Q: The target is an SsgA family sporulation/cell division regulator from Streptomyces.

Target sequence: MKSCVDHMLDMELVSPLGVRVVVPTQLLYRTQDPLAVELLFHNSVHGLTPWIFARDLLTEGTRTPSGSGDVRIWPTGSRPTSLLHLLLSSPHGSAHLTAPLPAVERWLCRTYRLVPPGSESDALDLDTDLGRFLDGGR

Starting minibinder sequence: MEDIKKFAKKMFRIARYYKHMGGNYTLLIGDVTVDIEFKDDEIHLIFTRDDKIVAELIFDEDGNFKALYYEDGEVIVEYRFKA

The predicted pose of the binder on its target:
Amino acid sequence: MKSCVDHMLDMELVSPLGVRVVVPTQLLYRTQDPLAVELLFHNSVHGLTPWIFARDLLTEGTRTPSGSGDVRIWPTGSRPTSLLHLLLSSPHGSAHLTAPLPAVERWLCRTYRLVPPGSESDALDLDTDLGRFLDGGR
Amino acid sequence: MEDIKKFAKKMFRIARYYKHMGGNYTLLIGDVTVDIEFKDDEIHLIFTRDDKIVAELIFDEDGNFKALYYEDGEVIVEYRFKA
Repeated sequence: MKSCVDHMLDMELVSPLGVRVVVPTQLLYRTQDPLAVELLFHNSVHGLTPWIFARDLLTEGTRTPSGSGDVRIWPTGSRPTSLLHLLLSSPHGSAHLTAPLPAVERWLCRTYRLVPPGSESDALDLDTDLGRFLDGGR
Repeated sequence: MEDIKKFAKKMFRIARYYKHMGGNYTLLIGDVTVDIEFKDDEIHLIFTRDDKIVAELIFDEDGNFKALYYEDGEVIVEYRFKA
């Protein structure tokens, strides 16, 4: 059945001038879209800004610099004060945010308990749909 | 035909989650390996069973796509769809 794992945490916007801006952020995972994670950034001027990308990209980014193009993710420091960095780019500019790495890892762990690695296709019923697709060539 | 279109739409959505991974990506669905490749402005999904290509989906930027079916390394059927 459909389930959701979400968590609210504060991220910080990294500024060239050293100004620290707190950005409340919702981390959202839904079993109906089990390969993706959604980050909802709460901007007081522009409201909610969603970013959606592969769960595996976020997970890889907690361990080593990952991604290219519009989404780049990397860790710094060591526990318990380690940070996860996100560099998000759009045609209108880029934003560099940091989050507490342990909190993101704990949330990811919850998502993997709900839908384990390698079982995402089962949650999407992809086996059946793939079978029908492959039969289309006969 | 509707089964092909339904599956292709689902796979197109899934493939786009991986465009930021910095390379190609591989999914396993049952005994079929799906390789997701980003080439120029196209997304290619290559379906392999028992180390042999059985099908391919090729999407353009707008979601129009081709479905190619393989036998013995050669395309035997091709379907084309508009988004």

A: Every structure and binding outcome here is a computed prediction, not a measurement.

Q: Would you expect glutamate in place of the binder's Leu28 to loosen its hold on the target?

A: No, the predicted hold is about the same. Either side chain at this first-strand position only grazes the target's Ser121, so little seems to depend on it. The starting design remains the reference.

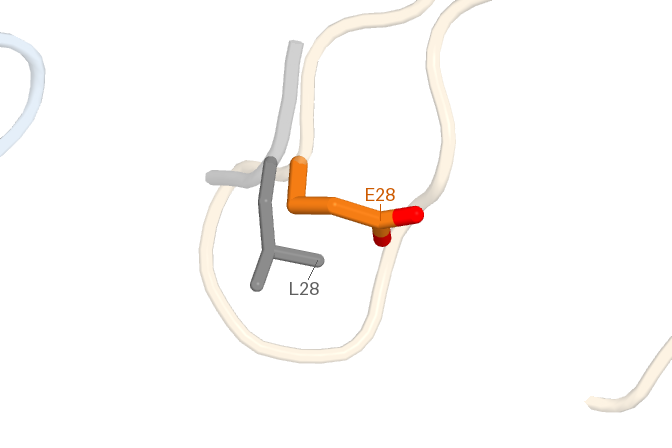
Glutamate in place of Leu28, with no target residue near enough to draw; close-ups show old side chains in gray, new ones in orange and target residues in blue. These views use one predicted model apiece and draw its polar contacts as dashes; a bond that most other predictions lack is treated as absent in the text.

Q: Is binding preserved, improved or reduced with serine in place of His20 and glutamine in place of Tyr25?

A: Reduced, in the prediction. On the binder's helix, Ser20 hydrogen-bonds to the target's Asp70, which histidine lay against. On the first strand, Gln25 loses tyrosine's hydrogen bond to the target's Asp56. Two backbone-mediated bonds nearby also disappear, but neither mutation can be blamed alone.

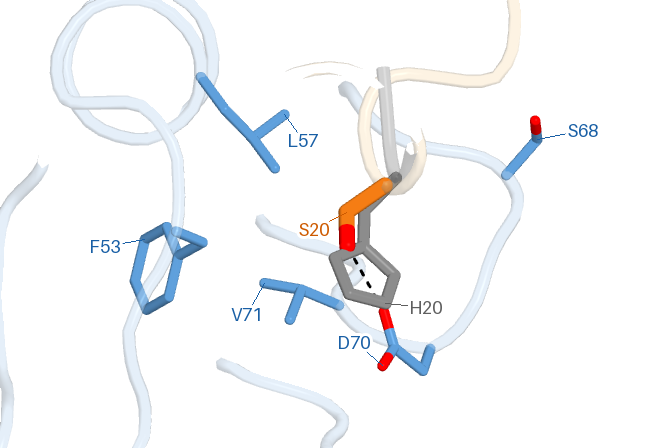
Serine in place of His20, with the target's Ser68, Asp70 and Val71.

Q: How would leucine in place of Phe7 and histidine in place of Leu57 change the binder's engagement?

A: They greatly weaken predicted engagement. Leu7, on the helix, retains the target's Leu130 and Phe133 but no longer reaches Asp129. His57, on the fourth strand, only brushes Phe133, where leucine rested firmly. A smaller side chain and a more polar one probably cover this hydrophobic patch less well.

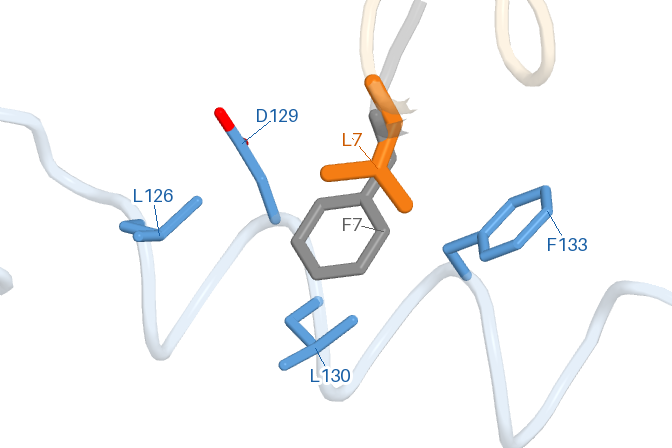
Leucine in place of Phe7, with the target's Asp129, Leu130 and Phe133.

Q: Can you tell me whether lysine in place of Arg49 and arginine in place of Tyr69 improve or worsen binding?

A: They worsen predicted binding. Position 49, on the third strand, loses only a faint touch on the target's Leu134. Tyr69, on the fifth, hydrogen-bonded to the backbone of the target's Phe133 and lay against Phe133, Leu134, Gly136 and Gly137. Arginine keeps none of this, making it the likelier cause.

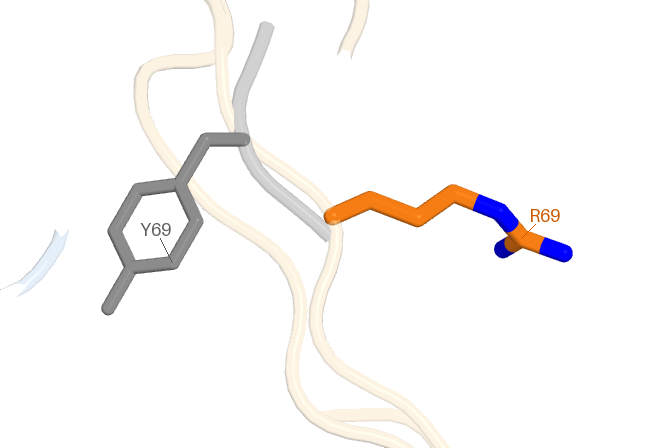
Arginine in place of Tyr69, with the old binder laid onto the new pose and no target residue near enough to draw.

Q: Do tyrosine in place of His20 and valine in place of Leu27 give better affinity than the reference has?

A: No, predicted affinity is about equal. Tyr20 keeps histidine's contacts and adds the target's Phe53, while first-strand Val27 gives up a marginal contact with the target's Leu35. Position 20 appears to have room for a larger ring, but the reference stays.

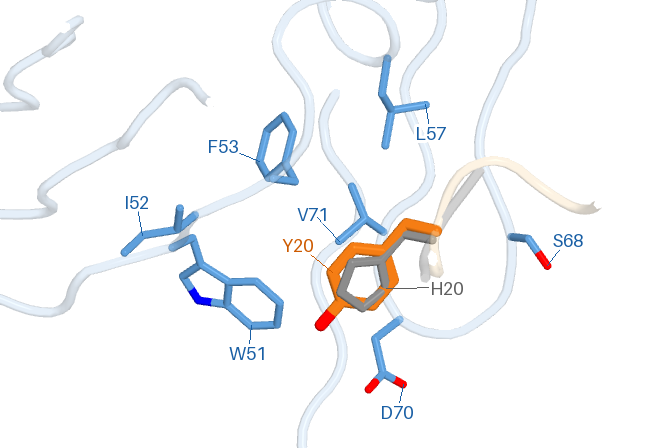
Tyrosine in place of His20, with the target's Phe53, Asp70 and Val71.

Q: Identify the impact of alanine in place of Val32 on binding strength.

A: Predicted strength is essentially unaffected. Valine, on the binder's second strand, sits against the target's Leu130, which alanine hardly reaches. The binder's Phe7, Ile29 and Phe47 also cover that leucine, perhaps making this contact dispensable.

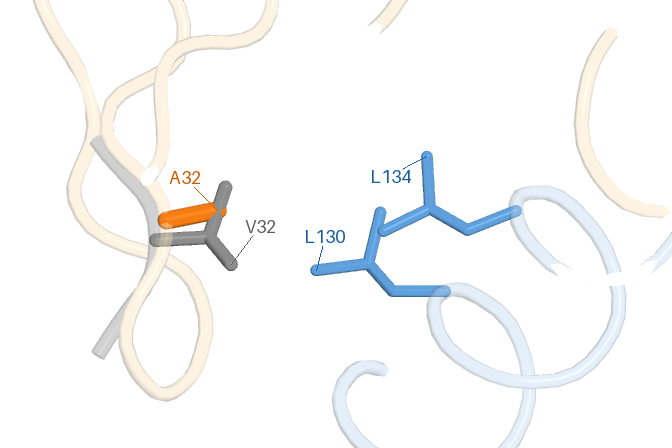
Alanine in place of Val32, with the target's Leu130 and Leu134.

Q: Would you expect leucine in place of Ile14 and methionine in place of Tyr69 to loosen the hold?

A: Yes, the modelled hold loosens greatly. On the helix, Leu14 keeps the target's Leu35 but loses Leu124 and Leu126. Met69 still meets the target's Phe133 and Gly137, but loses Leu134, Gly136 and the hydrogen bond. Both remain hydrophobic, suggesting that shape or the tyrosine hydroxyl matters too.

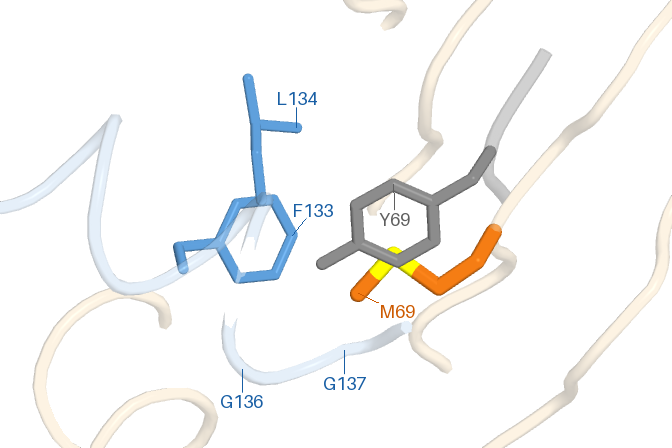
Methionine in place of Tyr69, with the target's Phe133, Leu134, Gly136 and Gly137.

Q: Is binding preserved, improved or reduced with leucine in place of Lys10 and threonine in place of Ile29?

A: Preserved, by prediction. On the helix, Leu10 forfeits a salt bridge with the target's Asp129 and a hydrogen bond to its Leu124 backbone. First-strand Thr29 loses the target's Ser121 and Leu130 but hydrogen-bonds to Asp127. That bond may compensate, or the lost contacts may count for little.

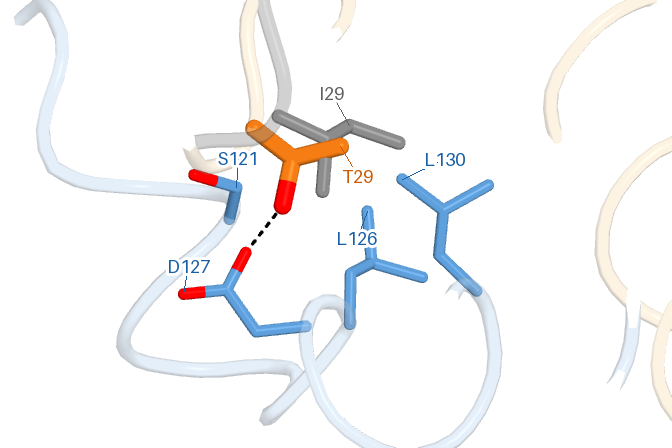
Threonine in place of Ile29, with the target's Ser121, Leu126, Asp127 and Leu130.

Q: How would phenylalanine in place of Asp3 and alanine in place of Met21 change engagement?

A: They strengthen predicted engagement, and this design becomes the reference. At the helix's start, aspartate met only the target's Arg132, whereas Phe3 also covers Asp129 and Phe133. At its far end, Ala21 loses the target's Asp56, keeps Leu57 and gains backbone hydrogen bonds with Ser68 and Gly69. The binder's His20 now reaches the target's Trp51 and Ile52. Plausibly the ring extends the hydrophobic contact while alanine lets the backbones approach, though their shares cannot be separated.

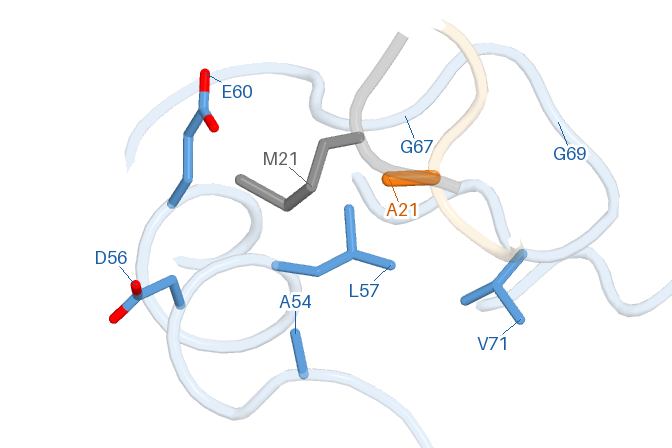
Alanine in place of Met21, with the target's Asp56, Leu57 and Gly69.

Q: Can you tell me whether aspartate in place of Phe3 and glutamine in place of Phe7 improve or worsen binding?

A: They make predicted binding far worse. Asp3 only skims the target's Arg132, and Gln7 keeps Asp129 and Phe133 but loses Leu130. Exchanging both rings for polar groups probably leaves the target's hydrophobic helix face poorly covered.

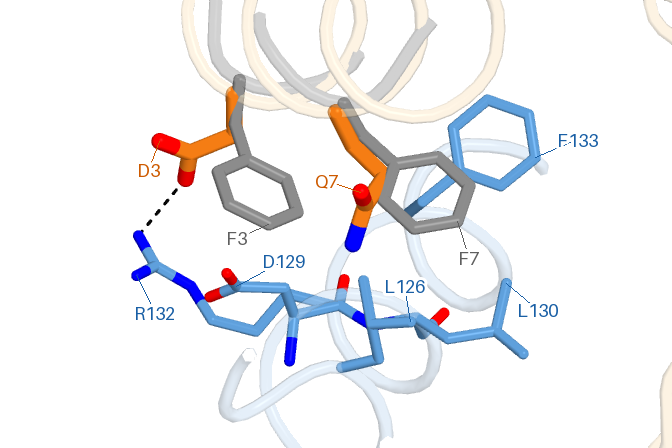
Aspartate in place of Phe3 and glutamine in place of Phe7, with the target's Asp129, Leu130, Arg132 and Phe133.

Q: Do tryptophan in place of Met11 and threonine in place of Val54 give better affinity than the reference has?

A: No, predicted affinity is far poorer, and the complex has no reliable modelled arrangement. Met11, on the helix, only grazed the target's Leu126, and fourth-strand Val54 lay against its Leu134. Tryptophan's bulk or threonine's polarity could be responsible, but there are no trustworthy new contacts to judge by.

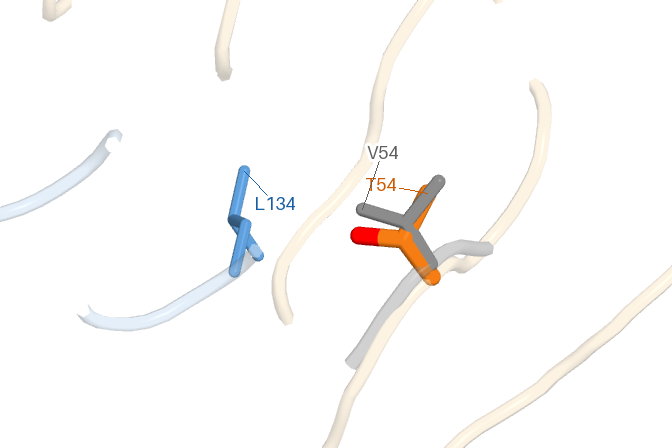
Threonine in place of Val54, laid onto the earlier design's pose, with the target's Leu134.

Q: Identify the impact of glutamine in place of Tyr25, this time alone.

A: Predicted binding strength increases, giving a new reference. Tyr25 had already lost its bond to the target's Asp56, and glutamine makes no lasting contact either, so the contacts do not explain the gain. The same mutation was in a losing pair earlier, but with Ser20 and on a different background.

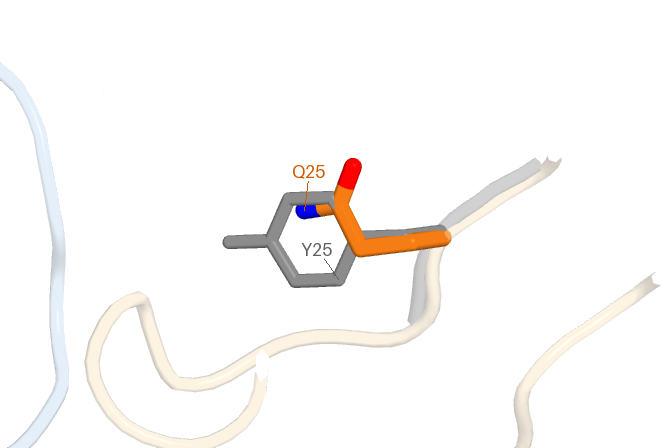
Glutamine in place of Tyr25, with no target residue near enough to draw.

Q: Would you expect arginine in place of Val77 to loosen the hold?

A: No, the predicted hold is about unchanged. Valine, on the sixth strand, hardly reaches the target's Gly137, while arginine lies against it and hydrogen-bonds to its backbone. A bond so near the target's chain end may be worth little, and the mutation is not kept.

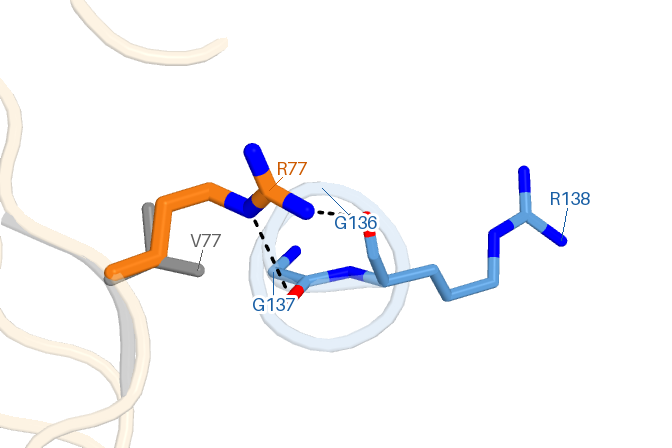
Arginine in place of Val77, with the target's Gly136, Gly137 and Arg138.

Q: Is binding preserved, improved or reduced with glutamine in place of His20 and isoleucine in place of Val54?

A: Sharply reduced, in the prediction. Gln20 keeps its backbone bonds with the target's Asp70 and Val71 but loses histidine's side-chain bonds to Asp70 and the Ile52 backbone. Ile54 meets the target's Leu134 as valine did. The visible losses center on position 20, though isoleucine's extra bulk may contribute.

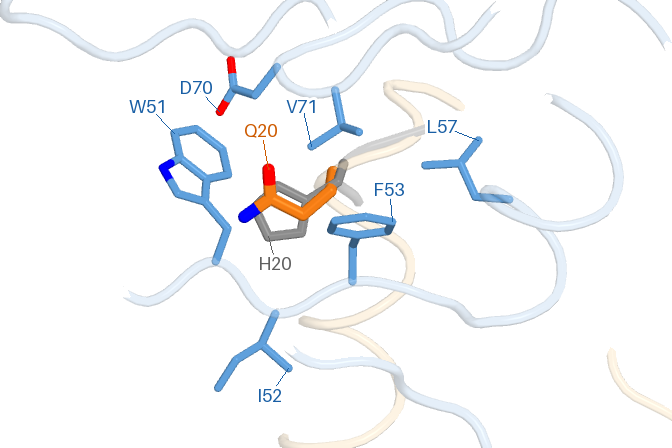
Glutamine in place of His20, with the target's Trp51, Ile52, Phe53, Asp70 and Val71.

Q: How would isoleucine in place of His20 and lysine in place of Glu74 change engagement?

A: They greatly weaken modelled engagement. Ile20 retains the target's Phe53 and Val71 and the backbone bonds, but loses Trp51 and histidine's side-chain hydrogen bonds. Position 74, on the sixth strand, stays clear of the target, although its charge reversal could act indirectly.

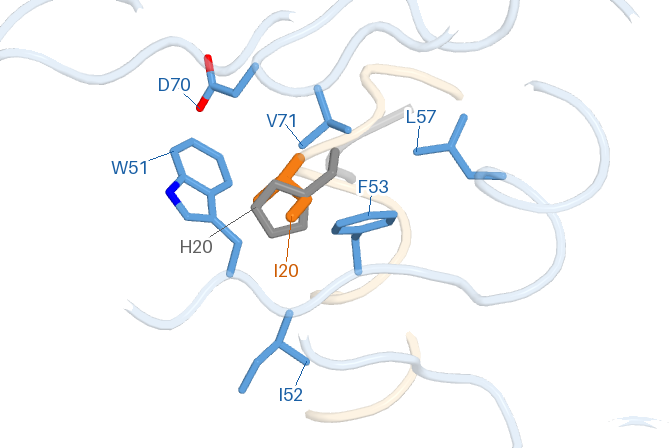
Isoleucine in place of His20, with the target's Trp51, Phe53, Asp70 and Val71.

Q: Can you tell me whether lysine in place of Arg13 and proline in place of His20 improve or worsen binding?

A: They improve predicted binding, and both enter the reference. On the helix, Lys13 preserves the salt bridge with the target's Asp33. Pro20 makes the same contacts as isoleucine did, so losing histidine's bonds cannot by itself explain the last two steps. The binder's Gly22 regains a hydrogen bond to the target's Ser68. Proline may favorably shape the helix end, though lysine could share the credit.

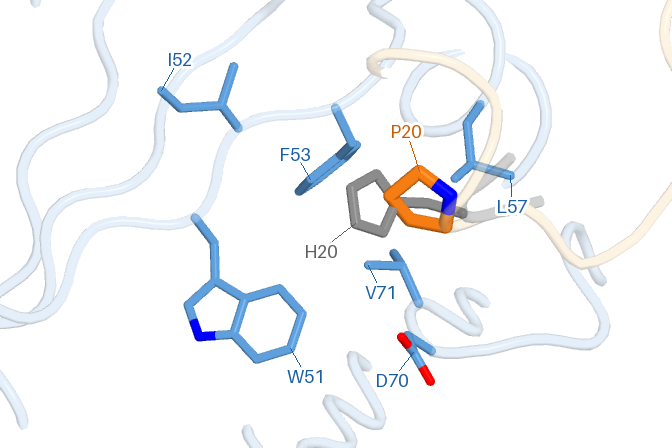
Proline in place of His20, with the target's Phe53, Asp70 and Val71.

Q: Do isoleucine in place of Thr48 and arginine in place of Val77 give better affinity than the reference has?

A: No, predicted affinity is about equal, and neither is kept. Third-strand position 48 stays away from the target. Arg77 now only brushes the target's Gly136, and the binder's Tyr79 loses its hydrogen bond to that glycine, again suggesting that this edge matters little.

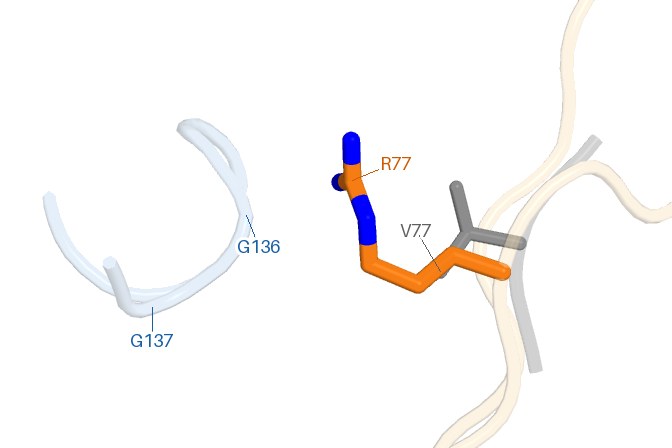
Arginine in place of Val77, with the target's Gly136 and Gly137.

Q: Which design is best overall?

A: The one carrying Phe3, Lys13, Pro20, Ala21 and Gln25. It is predicted to bind far better than the starting design, with a confidently modelled interface.

Final sequence: MEFIKKFAKKMFKIARYYKPAGGNQTLLIGDVTVDIEFKDDEIHLIFTRDDKIVAELIFDEDGNFKALYYEDGEVIVEYRFKA

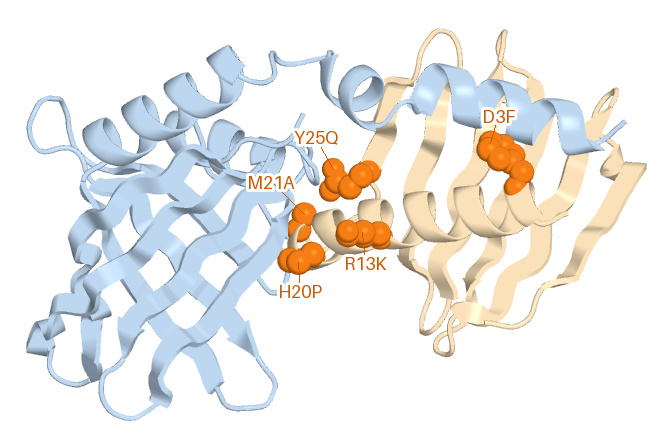
The final complex, with the target pale blue, the binder pale orange and side chains that differ from the start as orange spheres.

Q: What does this target want from a binder?

A: The predictions favor hydrophobic cover for the target's Leu126, Leu130, Phe133 and Leu134: aromatic rings at binder positions 3 and 7, supported by Ile14, Phe47, Val54 and Leu57, with Tyr69 adding both a ring and a hydrogen bond.

At the helix's far end, they favor proline at 20 and a small residue at 21, with backbone bonds to the target's Ser68 through Val71. A positive charge at binder position 13 and Tyr17 both engage the target's Asp33, and glutamine is preferred at 25 in this setting. Binder positions 28, 32 and 77 tolerate the changes tried.

The predictions argue against shrinking the hydrophobic contacts at 3, 7 and 57 or making them polar, replacing Tyr69, putting tryptophan at 11, or using serine, glutamine or isoleucine at 20. Each warning comes from paired mutations, so blame on any single residue remains an inference.